An arginine, long, flexible and positively charged, stands near one edge of a helical site on a DUF305 domain-containing protein from Agrococcus. The site also offers isoleucines, alanines, glutamates and a lysine to a 90-residue minibinder. Every structure and change in binding described here is a computer's prediction, not an experimental observation.

The target sequence is: MADAMDDMMKHMDEMADSTLDELSSASGDEFDRKFLEMMIKHHAQAIATSELASSKAVHAELRELAAKMHSDQIEESEQLRSWHQQWGHAQD

The starting binder is: SKKFTEKEIDEAADFQFDFMKKLSGKKGSDEIRRKMRELLKDVFDLFEKDDIFEALDKIADFAKENFGMSSRQVLTAQGMIIMNYNYLAN

Computed backbone of the complex, before any changes:
């Protein structure tokens, strides 16, 4: 479990490179759509990791920061998903 | 496009099942564990096709129906499944 989580975190870096290539080649409405999709996906992962850190971190200062990150990223994700729905990107 | 082994799906499903029990505070069942396995098979295939929002919707429906999760808890559950996928796909 703990080793699998650590390995998951390491693989996120490779995904970011591929996503950057797709985003940099997009323009207009396609750019906004790809950006929202990328950010919603990345926020979901950060929300999950901060959830874990808010309970598993040994240092209280880190648990407190993780709890704040979790709350902030949930609010941002709700905004990103709202714009995605509002701008008609739901099927994409 | 990667095909996932039965062992990989079983391990990811067991991990996610335990995670979602803790997240929701709900008791699981063997039926829900089996449904989780089927969910991950469907969702991982959708991720392979880059159909992320359809995958997110399936996870949301599953989490609400089987664990009574709030919309905000769903966001955390979705994120963990994405992380399971990324671990196995790379």
């Amino acid at each position: 479990m703990a080793d699998a989580m650590d390995d998951m975190m390491k693989h996120m870096d490779e995904m970011a490179d591929s996503t950057l290539d797709e985003l940099s080649s997009a323009s207009g409405d396609e750019f906004d759509r790809k950006f929202l999709e990328m950010m919603i996906k990345h926020h979901a992962q950060a929300i999950a990791t901060s959830e874990l850190a808010s309970s598993k971190a040994v240092h209280a200062e880190l648990r407190e920061l993780a709890a704040k990150m979790h709350s902030d990223q949930i609010e941002e994700s709700e905004q990103l998903r709202s714009w995605h729905q509002q701008w008609g990107h739901a099927q994409d | 496009s990667k095909k996932f082994t039965e062992k990989e799906i079983d391990e990811a499903a067991d991990f996610q099942f335990d995670f979602m029990k803790k997240l929701s505070g709900k008791k699981g069942s063997d039926e829900i564990r089996r449904k989780m396995r089927e969910l991950l098979k469907d969702v991982f295939d959708l991720f392979e096709k880059d159909d992320i929002f359809e995958a997110l919707d399936k996870i949301a429906d599953f989490a609400k129906e089987n664990f009574g999760m709030s919309s905000r808890q769903v966001l955390t559950a979705q994120g963990m499944i994405i992380m399971n996928y990324n671990y196995l796909a790379n």

The binder's fourth helix supplies most of the starting interface, with Gln78 hydrogen-bonding to that arginine, the target's Arg81. Its third helix adds Ile52 and Phe53. Each variant is built on, and compared with, the best design so far.

What does F19W+F53L+N86S do? It is expected to be a far weaker binder. Binder Phe19 lay against target Leu52, Phe53 against target Glu37, Ile40 and His84, and Asn86 hydrogen-bonded to target Gln45. With the first enlarged and the others shrunk, no reliable complex emerges, so blame cannot be assigned.

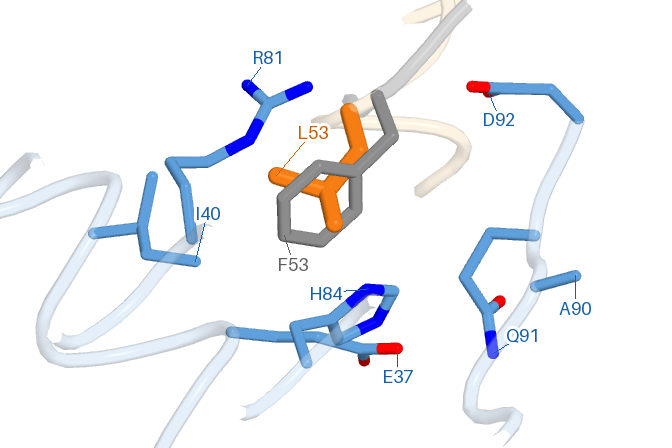
F53L is shown near target Glu37, Ile40 and His84, with the old side chain gray, the new one orange and target residues blue. Each close-up shows one of several predicted models, with close polar atoms joined by dashes; the text goes by what most predictions agree on, which may be fewer bonds.

How does Q78E+M80K+N90S fare? It is predicted to be severely damaging, leaving no trustworthy binding arrangement. Glutamate might seem a natural partner for target Arg81, but lysine puts a charge where binder Met80 covered the target's nonpolar Ala48 and Leu52, a plausible cost. Binder Asn90 only grazed the target.

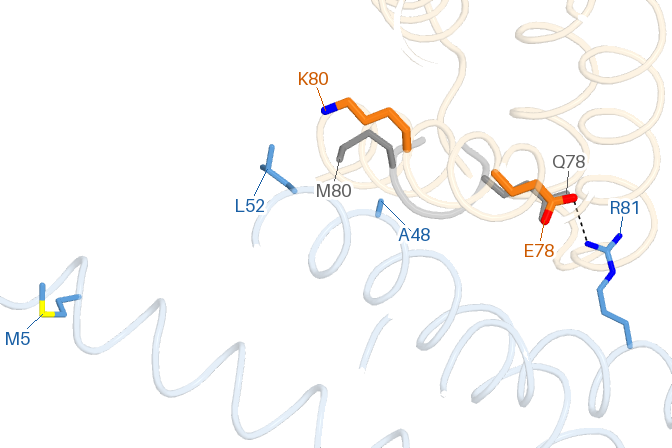
M80K and Q78E are shown with target Ala48, Leu52 and Arg81.

And F53M+Y87H? This pair is expected to enhance affinity and is carried forward. Binder Met53 keeps the ring's partners, target Glu37, Ile40 and His84, perhaps fitting them more flexibly, while position 87 has no lasting contact before or after. Binder Leu75 gains target Ile47, though the first helix loses its packing and Thr76 its hydrogen bond to target His70. Neither replacement is tested alone.

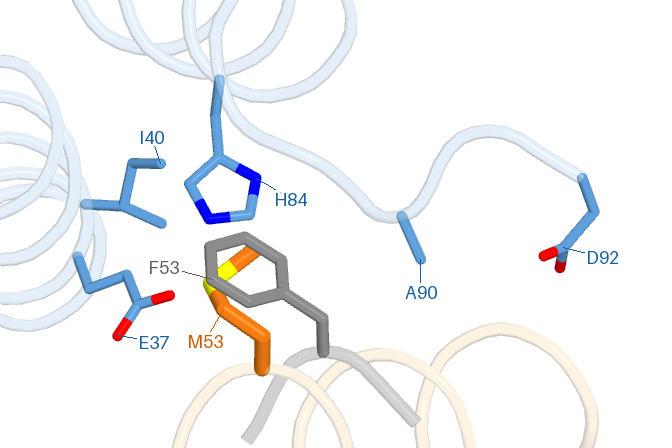
F53M is shown with target Glu37, Ile40 and His84.

What follows from R72F+Q78L+Y85F? The combination is computed to be highly unfavorable, and no dependable complex forms. Binder Arg72 made a salt bridge to target Glu78, and binder Gln78 a hydrogen bond to target Arg81. Nonpolar side chains can supply neither, which may explain the result. Binder Tyr85 had no steady partner.

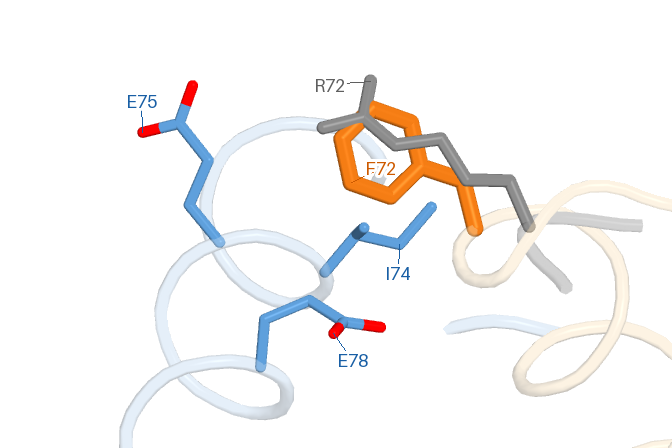
R72F is shown with target Ile74, Glu75 and Glu78.

Where does R72Y+I82L+A89M lead? It is expected to reduce affinity sharply. Binder Tyr72 still rests on target Ile74 but lacks the salt bridge, Leu82 keeps target Lys41 and Gln45, and Met89 finds no partner. The binder also shifts, and its Leu75 leaves target Ile47, so the lost charge may be only part of the cause.

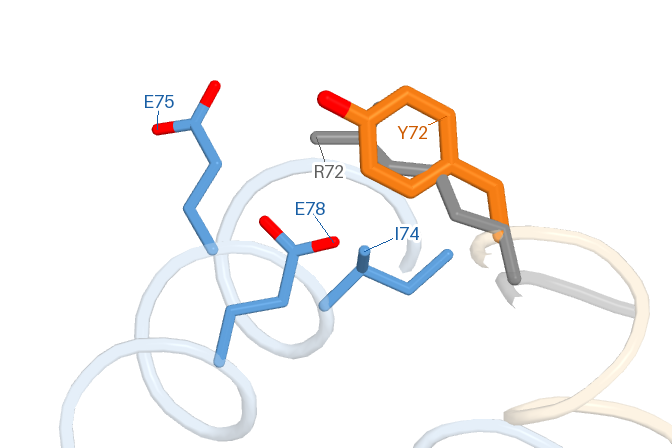
R72Y is shown with target Ile74, Glu75 and Glu78.

What about K2F+E48N+L75H? It is predicted to be tolerated, with no clear gain, and is not kept. Binder His75 retains leucine's packing on target Ile47, Ile74 and Arg81 and adds a hydrogen bond to Arg81. Binder Thr76 regains its bond, but Arg72 loses its salt bridge, possibly an even trade. Positions 2 and 48 stay off the interface.

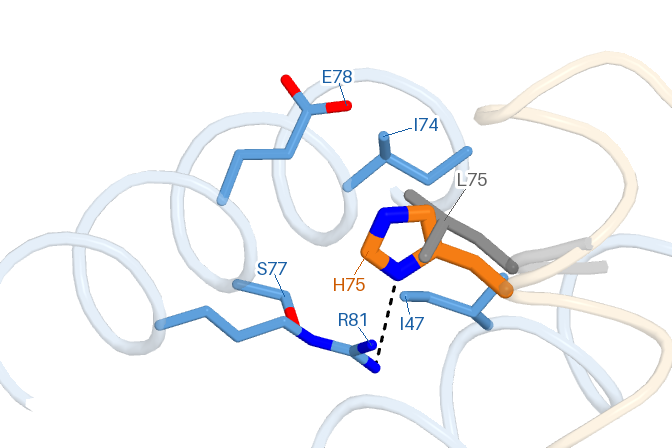
L75H is shown with target Ile47, Ile74 and Arg81.

How does I52Y+N86H+N90Y compare? This variant is expected to be a weaker binder. Binder Tyr52 still lies against target Lys41, His86 still hydrogen-bonds to target Gln45, and Tyr90 makes no lasting contact. The contacts leave the decline unexplained.

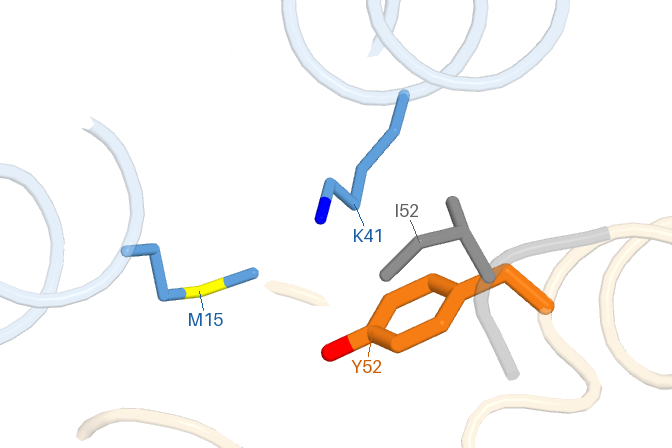
I52Y is shown with target Met15 and Lys41.

What happens with D51K+L75Y? Predicted affinity is essentially unchanged, and the pair is set aside. The larger ring of binder Tyr75 reaches target Glu78 as well as Ile47, Ile74 and Arg81, while position 51 remains out of contact. More touching need not mean a better design.

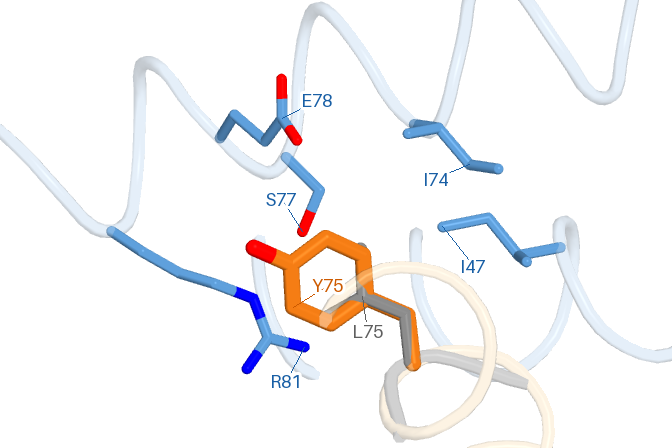
L75Y is shown with target Ile47, Ile74, Glu78 and Arg81.

And D50N+L75I? It is computed to be neutral and is not adopted. Binder Asn50 removes a negative charge near target Glu22, and Ile75 keeps leucine's partners. That repulsion was probably minor.

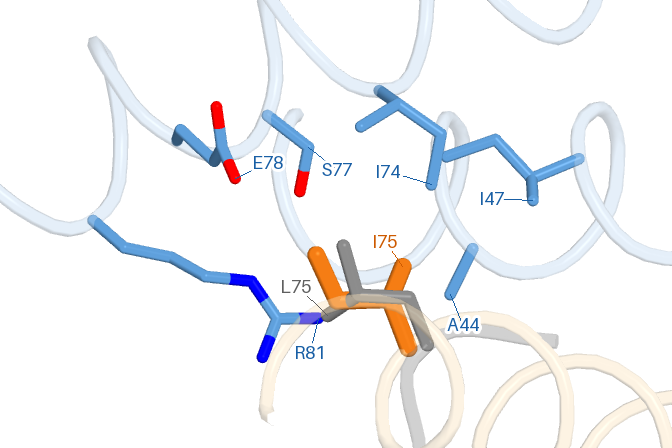
L75I is shown with target Ile47, Ile74 and Arg81.

What comes of L75Y+N84P? It is expected to reduce affinity. Binder Tyr75 again reaches target Glu78, but Met83 loses its packing on target Gln45. Position 84 has no steady target contact, yet it lies within the main binding helix. Proline cannot donate a backbone hydrogen bond and may distort that helix, making it the likelier culprit.

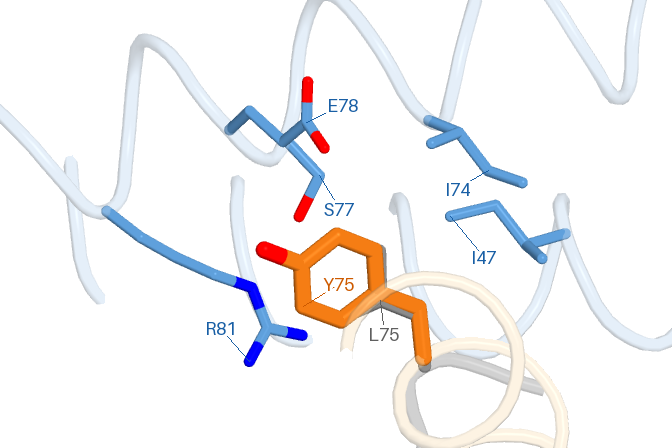
L75Y is shown with target Ile47, Ile74, Ser77, Glu78 and Arg81.

How does M53L+N90D turn out? It is predicted to be very damaging, with no credible placement on the target. Binder Asn90 had no steady contact, whereas Met53 lay against target Glu37, Ile40 and His84. Leucine at 53 has accompanied such a loss before, suggesting that its shorter, branched shape fits poorly.

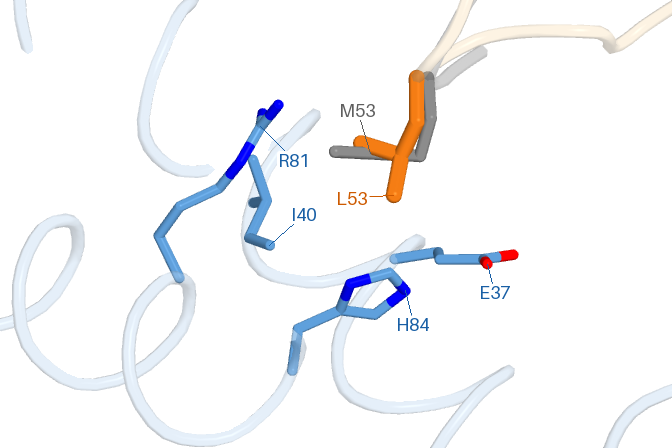
M53L is shown with target Glu37, Ile40 and His84.

What of I52Y+M53V+L75W? A much weaker binder is expected, again without a reliable complex. Valine may be too short to reach target Ile40 from binder position 53, and tryptophan may crowd target Ile47 and Ile74. Binder Tyr52 has also appeared in a weaker variant, so all are suspects.

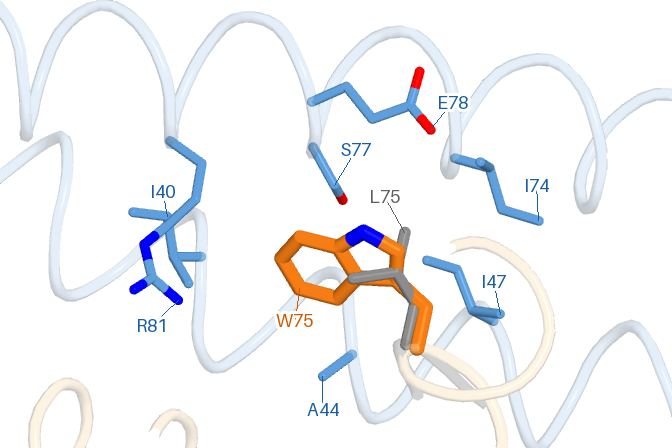
L75W is shown with target Ile47, Ile74 and Arg81.

What does S1A+T76I+M83L bring? It is computed to be unfavorable. Binder Thr76 sat against target Ala48 and Glu51; isoleucine touches Glu51 and His70 but has no hydroxyl for hydrogen bonding. Binder Leu83 keeps target Gln45, Ala1 has no partner, and Arg72 loses its salt bridge. The less polar interface may be responsible.

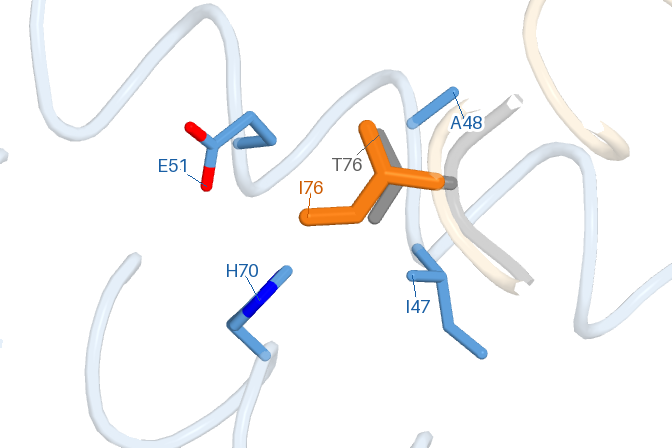
T76I is shown with target Ala48, Glu51 and His70.

How about I52L+L75Y+N86D? It is predicted to be advantageous and becomes the best design so far. Binder Leu52 adds target Glu37 to its contact with Lys41, Tyr75 reaches target Glu78, and Asp86 preserves the hydrogen bond to target Gln45. Binder Thr76 bonds to target His70, while Arg72 loses its salt bridge. Since Tyr75 brought no gain earlier, its companions or the combination probably matter.

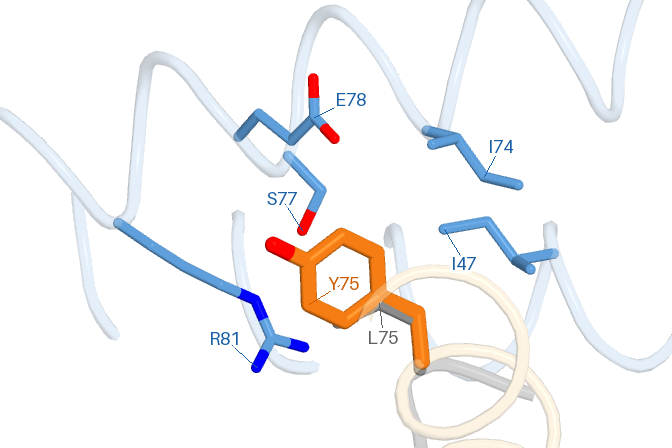
L75Y is shown with target Ile47, Ile74, Glu78 and Arg81.

What results from F47L+D51K+S71K? This variant is expected to be a stronger binder and is carried forward. Binder Ser71 had no steady partner, but lysine reaches target Glu78 and forms a salt bridge. Binder Asp86 now pairs with target Lys41, Tyr75 gains target Ser77, and Asp50 no longer sits close to target Glu22. With positions 47 and 51 out of contact, Lys71 is the likeliest contributor, though it is not isolated.

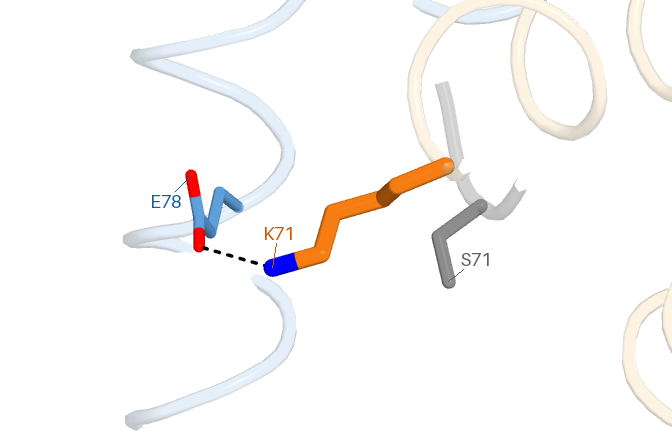
S71K is shown with target Glu78.

And L56D+R72Q+M83Q? It is computed to be strongly unfavorable. Binder Asp56 gains a salt bridge to target Arg81, Gln83 trades packing on target Gln45 for a hydrogen bond, and Gln72 stays on target Ile74. However, binder Tyr75 loses target Ile47. Leu56 only brushed the target and may have supported the binder's core, where a charge would be costly.

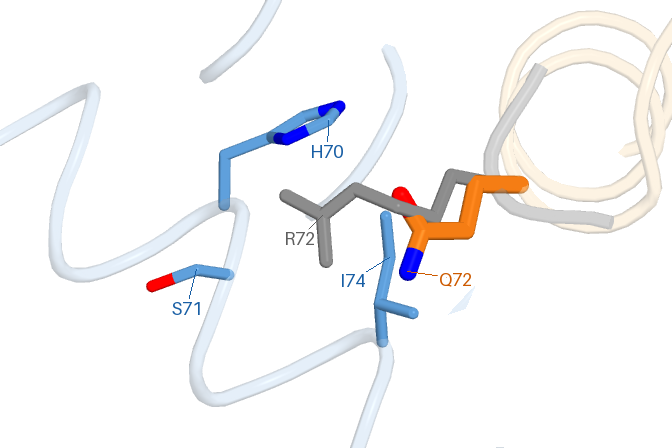
R72Q is shown with target His70, Ser71 and Ile74.

The overall best design therefore carries F53M+Y87H, I52L+L75Y+N86D and F47L+D51K+S71K. It is expected to be a far stronger binder than the start, and its interface is modelled with confidence.

Its sequence is: SKKFTEKEIDEAADFQFDFMKKLSGKKGSDEIRRKMRELLKDVFDLLEKDKLMEALDKIADFAKENFGMSKRQVYTAQGMIIMNYDHLAN

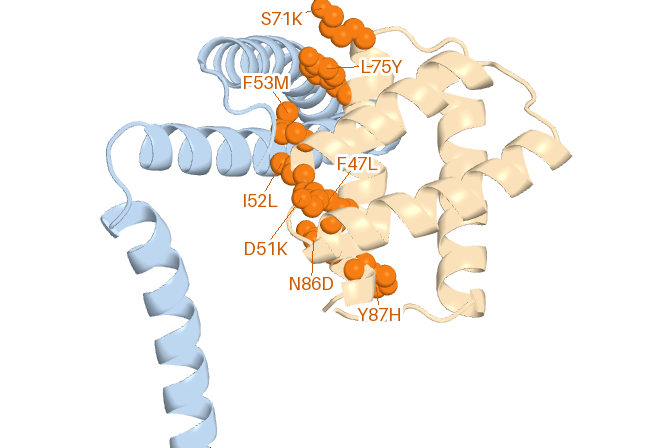
The final complex shows the target in pale blue, the binder in pale orange and side chains that differ from the start as orange spheres.

So what does this target want? The predictions favor a binder whose fourth helix combines nonpolar packing with well-placed charges. Tyr75 covers target Ile47, Ile74 and Arg81, although leucine, isoleucine and histidine also appear tolerated there. Met80 and Phe19 supply nonpolar surface to target Leu52, while Ile82 and Met83 lie against target Gln45. From the third helix, a long, flexible Met53 meets target Ile40, and an aliphatic Leu52 meets target Glu37 and Lys41.

Around that packing, the predictions favor a positive side chain at binder position 71 for target Glu78, Arg72 retained against target Ile74, and a negative one at 86 for target Lys41 and Gln45. Hydrogen bonds come from binder Thr76 to target His70 and binder Gln78 to target Arg81. They argue against shorter, branched residues at binder position 53, aromatics at 52 or 72, charges at 56 or 80, and proline in the binding helix, with the caution that each of these was tested only alongside other replacements.